The target was a DUF4777 domain-containing protein from the obscura subgroup, possibly a single domain of it.

Target sequence: MTSCFNISSLNQLWPVDPRLLTQSILFVVMDGRGPMTDTEIIASVGARHHRSDPDFKRQVRELLREIVSLGSLRRKQNLYSLPGQRLSKQHRAQ

Starting minibinder sequence: MSDEEIEEIREDIREIQEVIARLEERLRRLRARRARLERQPGPGPGSEEERREIEFLIDMLEMMIKYLKYYMARYKLILFRAS

Computed backbone of the complex, before any changes:
Amino acid sequence: MTSCFNISSLNQLWPVDPRLLTQSILFVVMDGRGPMTDTEIIASVGARHHRSDPDFKRQVRELLREIVSLGSLRRKQNLYSLPGQRLSKQHRAQ
Amino acid sequence: MSDEEIEEIREDIREIQEVIARLEERLRRLRARRARLERQPGPGPGSEEERREIEFLIDMLEMMIKYLKYYMARYKLILFRAS
Repeated sequence: MTSCFNISSLNQLWPVDPRLLTQSILFVVMDGRGPMTDTEIIASVGARHHRSDPDFKRQVRELLREIVSLGSLRRKQNLYSLPGQRLSKQHRAQ
Repeated sequence: MSDEEIEEIREDIREIQEVIARLEERLRRLRARRARLERQPGPGPGSEEERREIEFLIDMLEMMIKYLKYYMARYKLILFRAS
């Protein structure tokens, strides 16, 4: 019935435990100074997990889609942010 | 801090609260589904996979709610100090 919750694909052999990776993604976005691209998130989370291989990058992108689908992150123009994260004031300051 | 900046932070907090409420509703529904599956006689291959999926989603939602509440608390501290 639910078409946007394809988290069962996380039962596949993934490079990192999806629970740990989700925790890392949320932490990185929360600790950041503003919205981040998928590339920036991949780099930051990759440093934490000592990985930069294509399979890891694909895992992060897949998990980002699921996290956005679940509702804890927003995606806008390839930028990922927490709900309530102030974008307009940071954009002007940048 | 200006009155406009304070109101912007209050609006941000309301947005976070709305998202938390939606996640908590999804969590309640998943917990109810888990309970229904636990009442079914005998485990089957499809049933065990569904149970594992539901447990994973529950873990994810609990984690997401915890992080959003922490994030919201940072905004509430800013408002407290501005008062």

All structures and outcomes below were computed by a model rather than measured, and real binding may differ.

The first variant, I13V/L23H/Y71N/Y75H, left predicted affinity about unchanged, so the starting design remained the incumbent. Binder H23 formed a hydrogen bond to target S72, and N71 traded packing on target M30 for a hydrogen bond to the P83 backbone. Binder H75 kept the tyrosine's bond to the target G84 backbone, while position 13 made no steady contact. New polar contacts may have offset the lost packing.

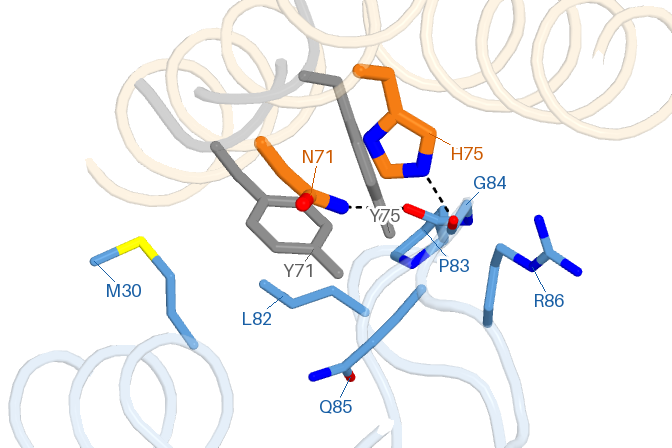
Y71N and Y75H near target M30 and L82 to R86, with old side chains gray, new ones orange and target residues blue. In every panel, a dashed line is a polar contact in that particular model; the discussion ignores those that don't recur across predictions.

V19W/L57Y/D59W/M64I was expected to be a far weaker binder and was discarded. Binder W59 lay against target R19 and T22 without the aspartate's salt bridge, and I64 reached target L26 but lost I67 and L70. Binder Y57 left target F5 and I7 for E66 and L70, while W19 added contact with target G71. Three larger aromatic side chains may have been too much to accommodate, although no single swap could be blamed.

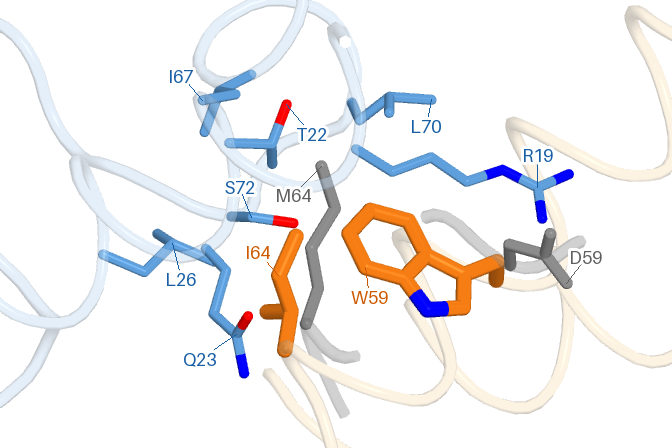
M64I and D59W beside target R19, T22, L26, I67, L70 and S72.

With Y71F, predicted affinity increased, and this variant became the incumbent. The ring, on the binder's second helix, still packed against target M30 and L82 and now also met Q85. The tyrosine hydroxyl had made no hydrogen bond to the target, so removing it plausibly spared the cost of burying a polar group among hydrophobic side chains.

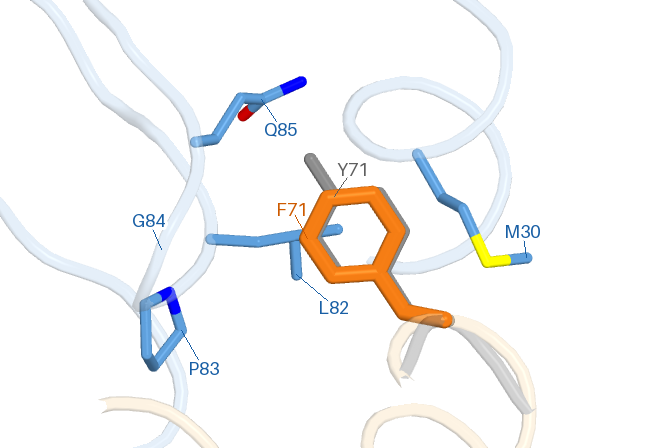
Y71F with target M30, L82 and Q85.

F56L/M63I was predicted to boost binding further and was carried forward. Binder L56 kept target P18 and R19 but released L10, and I63 kept target R19 and Q23 but released T22. Elsewhere, binder M64 gained target L26, while M60 lost packing and Y67 lost its hydrogen bond to target Q23. Compact aliphatic side chains may have seated the second helix better, but the contacts alone did not explain the gain.

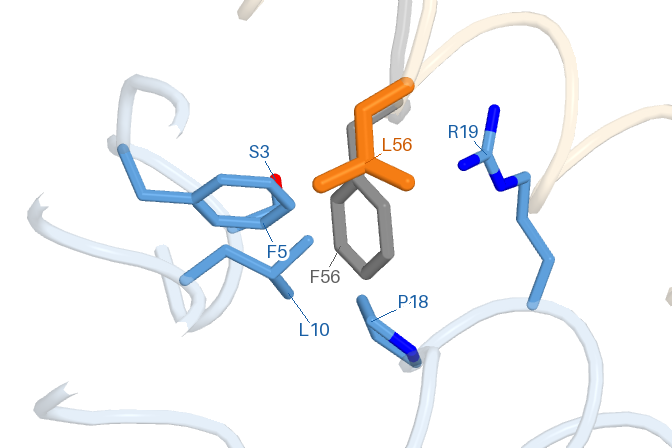
F56L near target L10, P18 and R19.

V19T made no clear difference to predicted affinity and was not retained. On the binder's first helix, threonine rested against target P83 just as valine had. The two are similar in size and branching, which probably explains why the hydroxyl was tolerated.

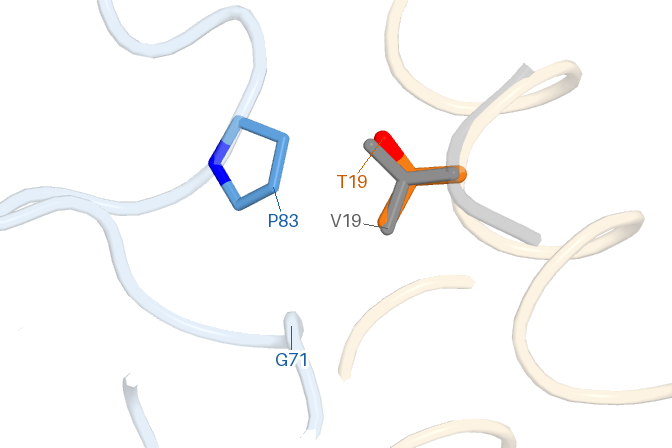
V19T beside target G71 and P83.

By the model, E8A/L56R/I63F/L68Q was much less likely to bind, and it was dropped. Binder R56 lost the leucine's hold on target P18 and R19, perhaps repelled by the like charge of R19. Binder F63 shifted from target R19 to T22, Q68 hydrogen-bonded to target S72, and position 8 remained peripheral. The new bonds apparently did not make up for putting polar side chains at two hydrophobic packing sites.

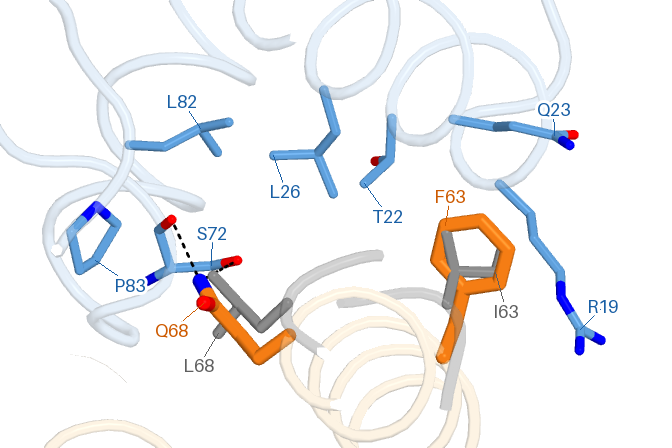
I63F and L68Q among target R19, T22, Q23, S72 and P83.

Predicted affinity held steady with E8K, and the incumbent stayed. Both glutamate and lysine only grazed target R86, so the charge reversal probably lay too far out on the binder's first helix to matter.

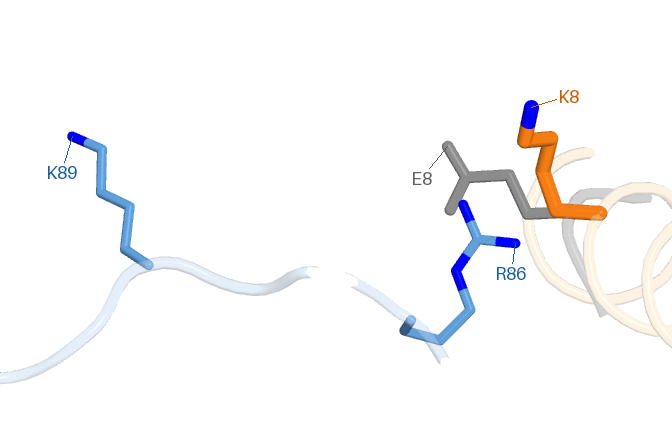
E8K near target R86 and K89.

V19Y/L23M was expected to bind about as well as the incumbent and was not adopted. Binder Y19 reached target R74 as well as P83, and M23 settled against target L70, G71 and S72, where leucine had made only glancing contact. This stretch of the first helix seemed to have room for larger side chains without rewarding them.

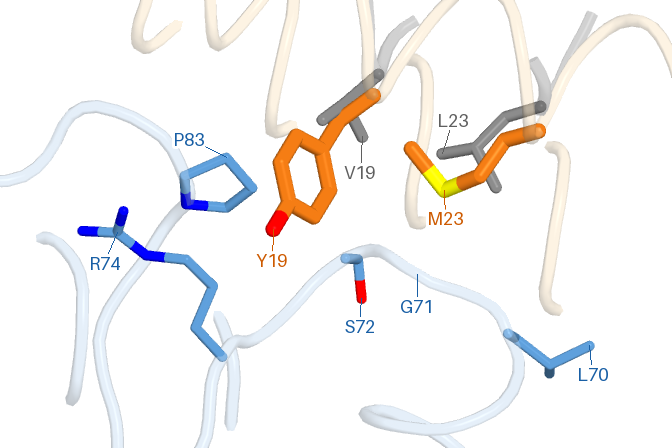
V19Y and L23M along target L70, G71, S72, R74 and P83.

E48R/E53D/M60I/Y67V was expected to be a stronger binder and replaced the incumbent. Binder I60 packed against target R19, whereas methionine had hardly engaged the target. The smaller V67 kept target L26 and F27 but gave up Q23 and M30, while binder Y70 gained target F27 and binder R74 gained M30. Trimming position 67 may have let its neighbors move closer. Positions 48 and 53 made little or no contact, but the four swaps were not tested separately.

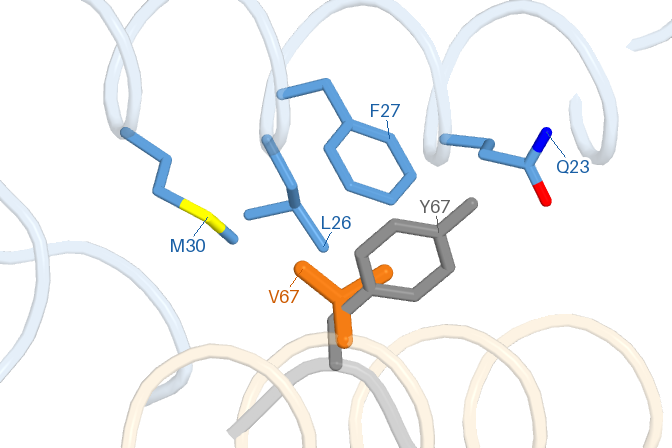
Y67V facing target Q23, L26, F27 and M30.

The variant L30I/E49R/R52L/D59S was neither more nor less likely to bind, by the model, and was set aside. Binder positions 30, 49 and 52 at most brushed the target. Binder S59 stayed against target R19 without a salt bridge, suggesting that the charge pair was dispensable.

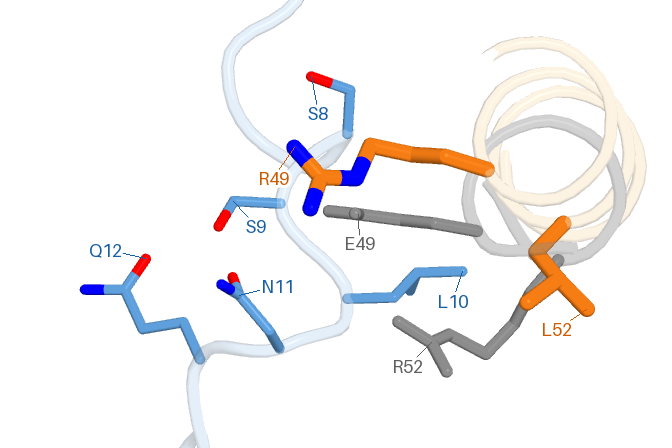
E49R and R52L near target S8 to Q12.

V19N/D59E/I60A/L61I was predicted to diminish binding sharply and was rejected. The model could not place this binder with confidence, so its contacts were unknown. In the incumbent, binder V19 had rested on target P83, D59 and I60 on target R19, and L61 on target L70. Shrinking I60 and making position 19 polar could have weakened two separate patches, but the cause remained uncertain.

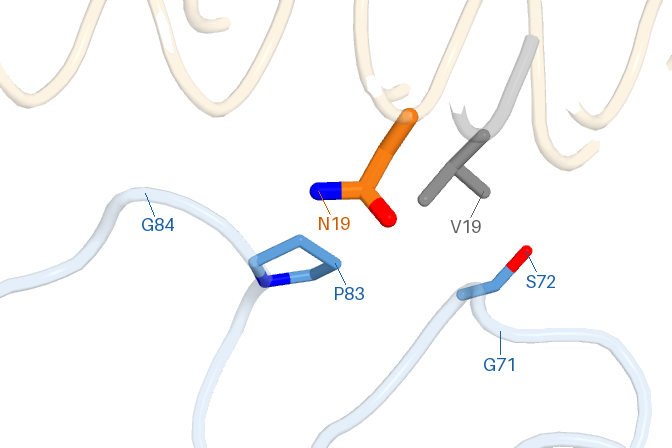
V19N with target G71, S72, P83 and G84.

E15A/R26H/I54L/Y75H had little effect on predicted affinity, leaving the incumbent in place. Binder A15 lost the salt bridge to target R74, H26 loosened from target L70, and H75 no longer bonded to the target G84 backbone. Position 54 made no steady contact either way. The lost interactions probably contributed little, as is common for polar contacts that compete with water.

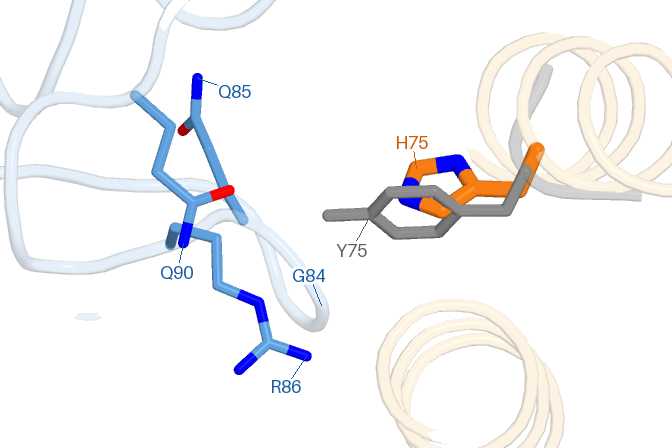
Y75H near target G84, Q85 and R86.

With D53S/D59N, predicted binding was again about level, and neither swap was kept. Binder position 53 lost only a faint contact with target F5. Binder N59 lay against target R19 much as serine had, further suggesting that a small neutral side chain could replace the aspartate.

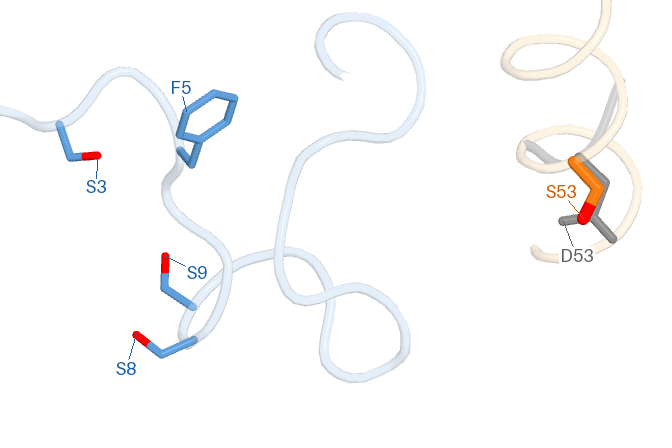
D53S near target S3, F5, S8 and S9.

Predicted affinity decreased steeply with I16F/L56F/I63K/L68F, which was discarded. Binder F16 reached target M30, F56 regained target L10, and F68 met target L26 and L82 but left P83. Binder K63 lost target R19, possibly through charge repulsion, and binder M64 lost target I67 and S72. The added rings may have crowded the interface, making new contacts at the expense of existing packing.

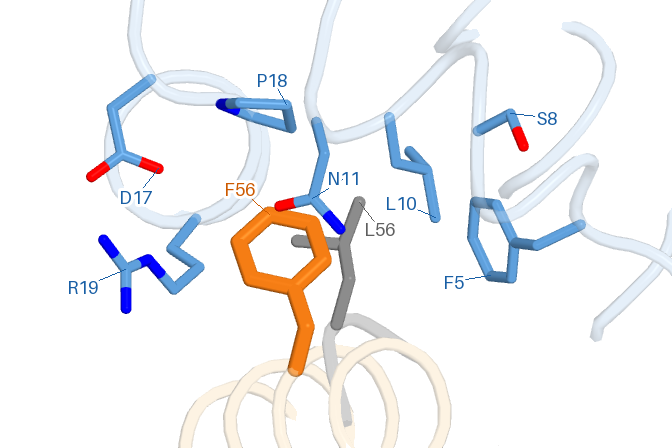
L56F with target L10, P18 and R19.

D59Y was expected to be a weaker binder, so the aspartate was retained. Tyrosine still lay against target R19 but formed no salt bridge, and binder L57 lost target F5. Since variants with serine or asparagine here had been tolerated, the ring's bulk was a likelier cause than the missing charge.

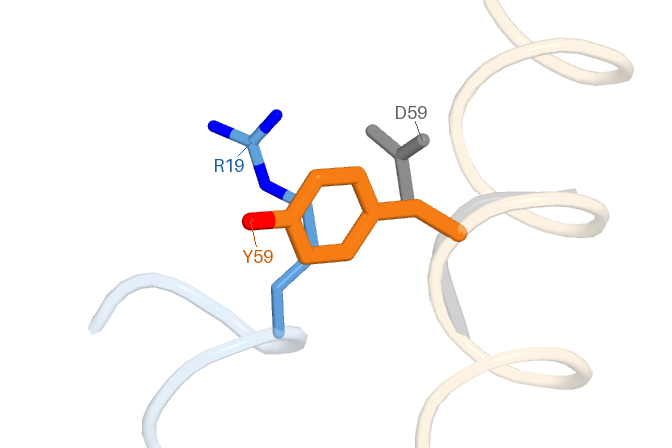
D59Y beside target R19.

D53E/L61Y was predicted neither to boost nor to diminish binding, and the incumbent stood. The longer binder E53 reached target L10, and Y61 packed on target L70 as leucine had. Binder M64 lost target T22 and I67, which may have canceled any benefit.

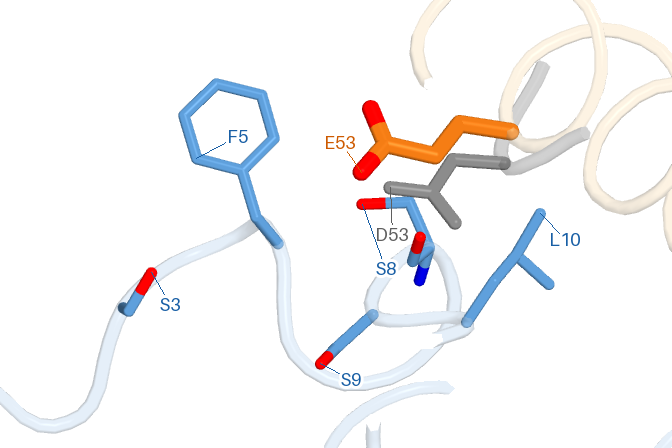
D53E near target F5, S9 and L10.

The model found E8D/D12L/R26H/R52Y less likely to bind, and it was not taken forward. Binder L12 gave up the salt bridge to target R86 and packed on L82 and Q85, while binder D8 took over the pairing with R86. Binder H26 left target L70, and Y52 met target N11. The whole binder shifted, with its M64 and L68 both losing target S72. Binder D12 may have helped hold the original alignment, though its swap was never tested alone.

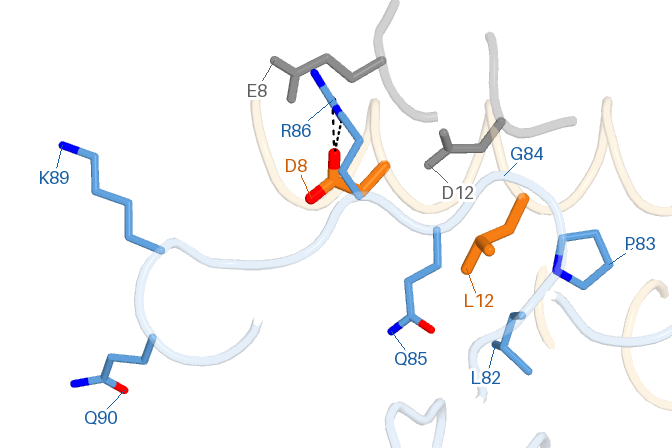
D12L and E8D near target L82, G84, Q85 and R86.

L30A/Y70M left predicted affinity essentially where it was and was not kept. Binder position 30 had no steady contact before or after. Binder M70 held on to target F27 but lost M30, suggesting that a ring was not essential there.

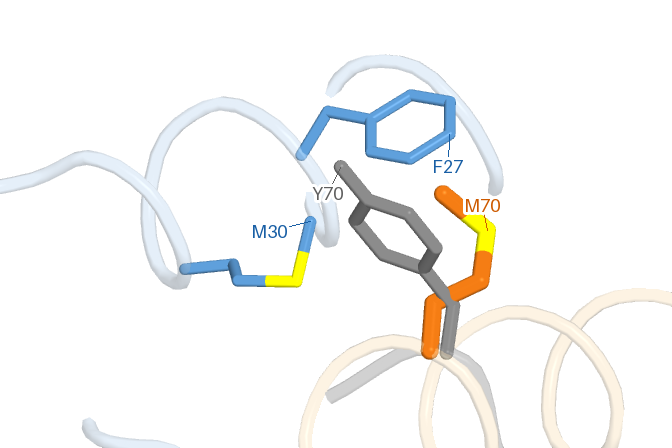
Y70M against target F27 and M30.

The best design overall carried E48R/E53D/F56L/M60I/M63I/Y67V/Y71F, all on the second helix. It was expected to be a far stronger binder than the starting design, and its interface was modelled with confidence.

Final sequence: MSDEEIEEIREDIREIQEVIARLEERLRRLRARRARLERQPGPGPGSREERRDIELLIDILEIMIKVLKYFMARYKLILFRAS

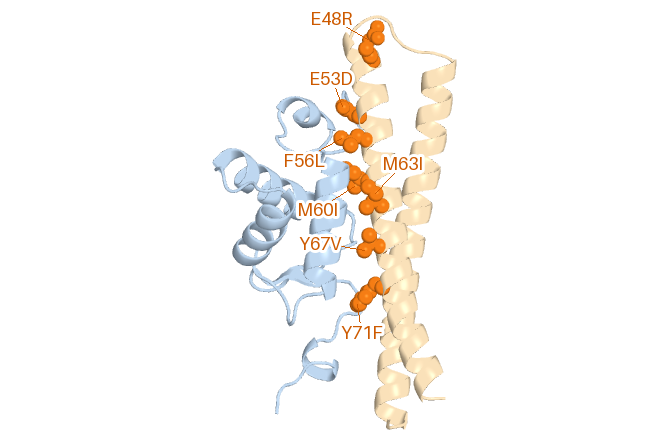
The whole final complex, with the target pale blue, the binder pale orange and side chains that differ from the start as orange spheres.

The predictions favored a closely fitting, largely aliphatic face on the binder's second helix. Binder L56, I60 and I63 covered target P18, R19 and Q23, and V67 met target L26 and F27. Binder M64 spanned target T22, I67, L70 and S72, with L68 alongside on target S72 and P83. Phenylalanine was preferred to tyrosine at binder position 71, against target M30 and L82, the only gain traced to a single swap. Position 59 suited a small polar side chain, acidic or neutral. On the first helix, binder D12 appeared worth keeping opposite target R86, whereas positions 8, 15, 23 and 26 tolerated change.

The predictions argued against a bulky ring at binder position 59. Less certainly, because these swaps came in groups, they disfavored positive charge at 56 or 63 near target R19, alanine at 60, glutamine at 68, and several large aromatics added at once. Preserving the fit of the hydrophobic core appeared to matter more than adding contacts around its edge.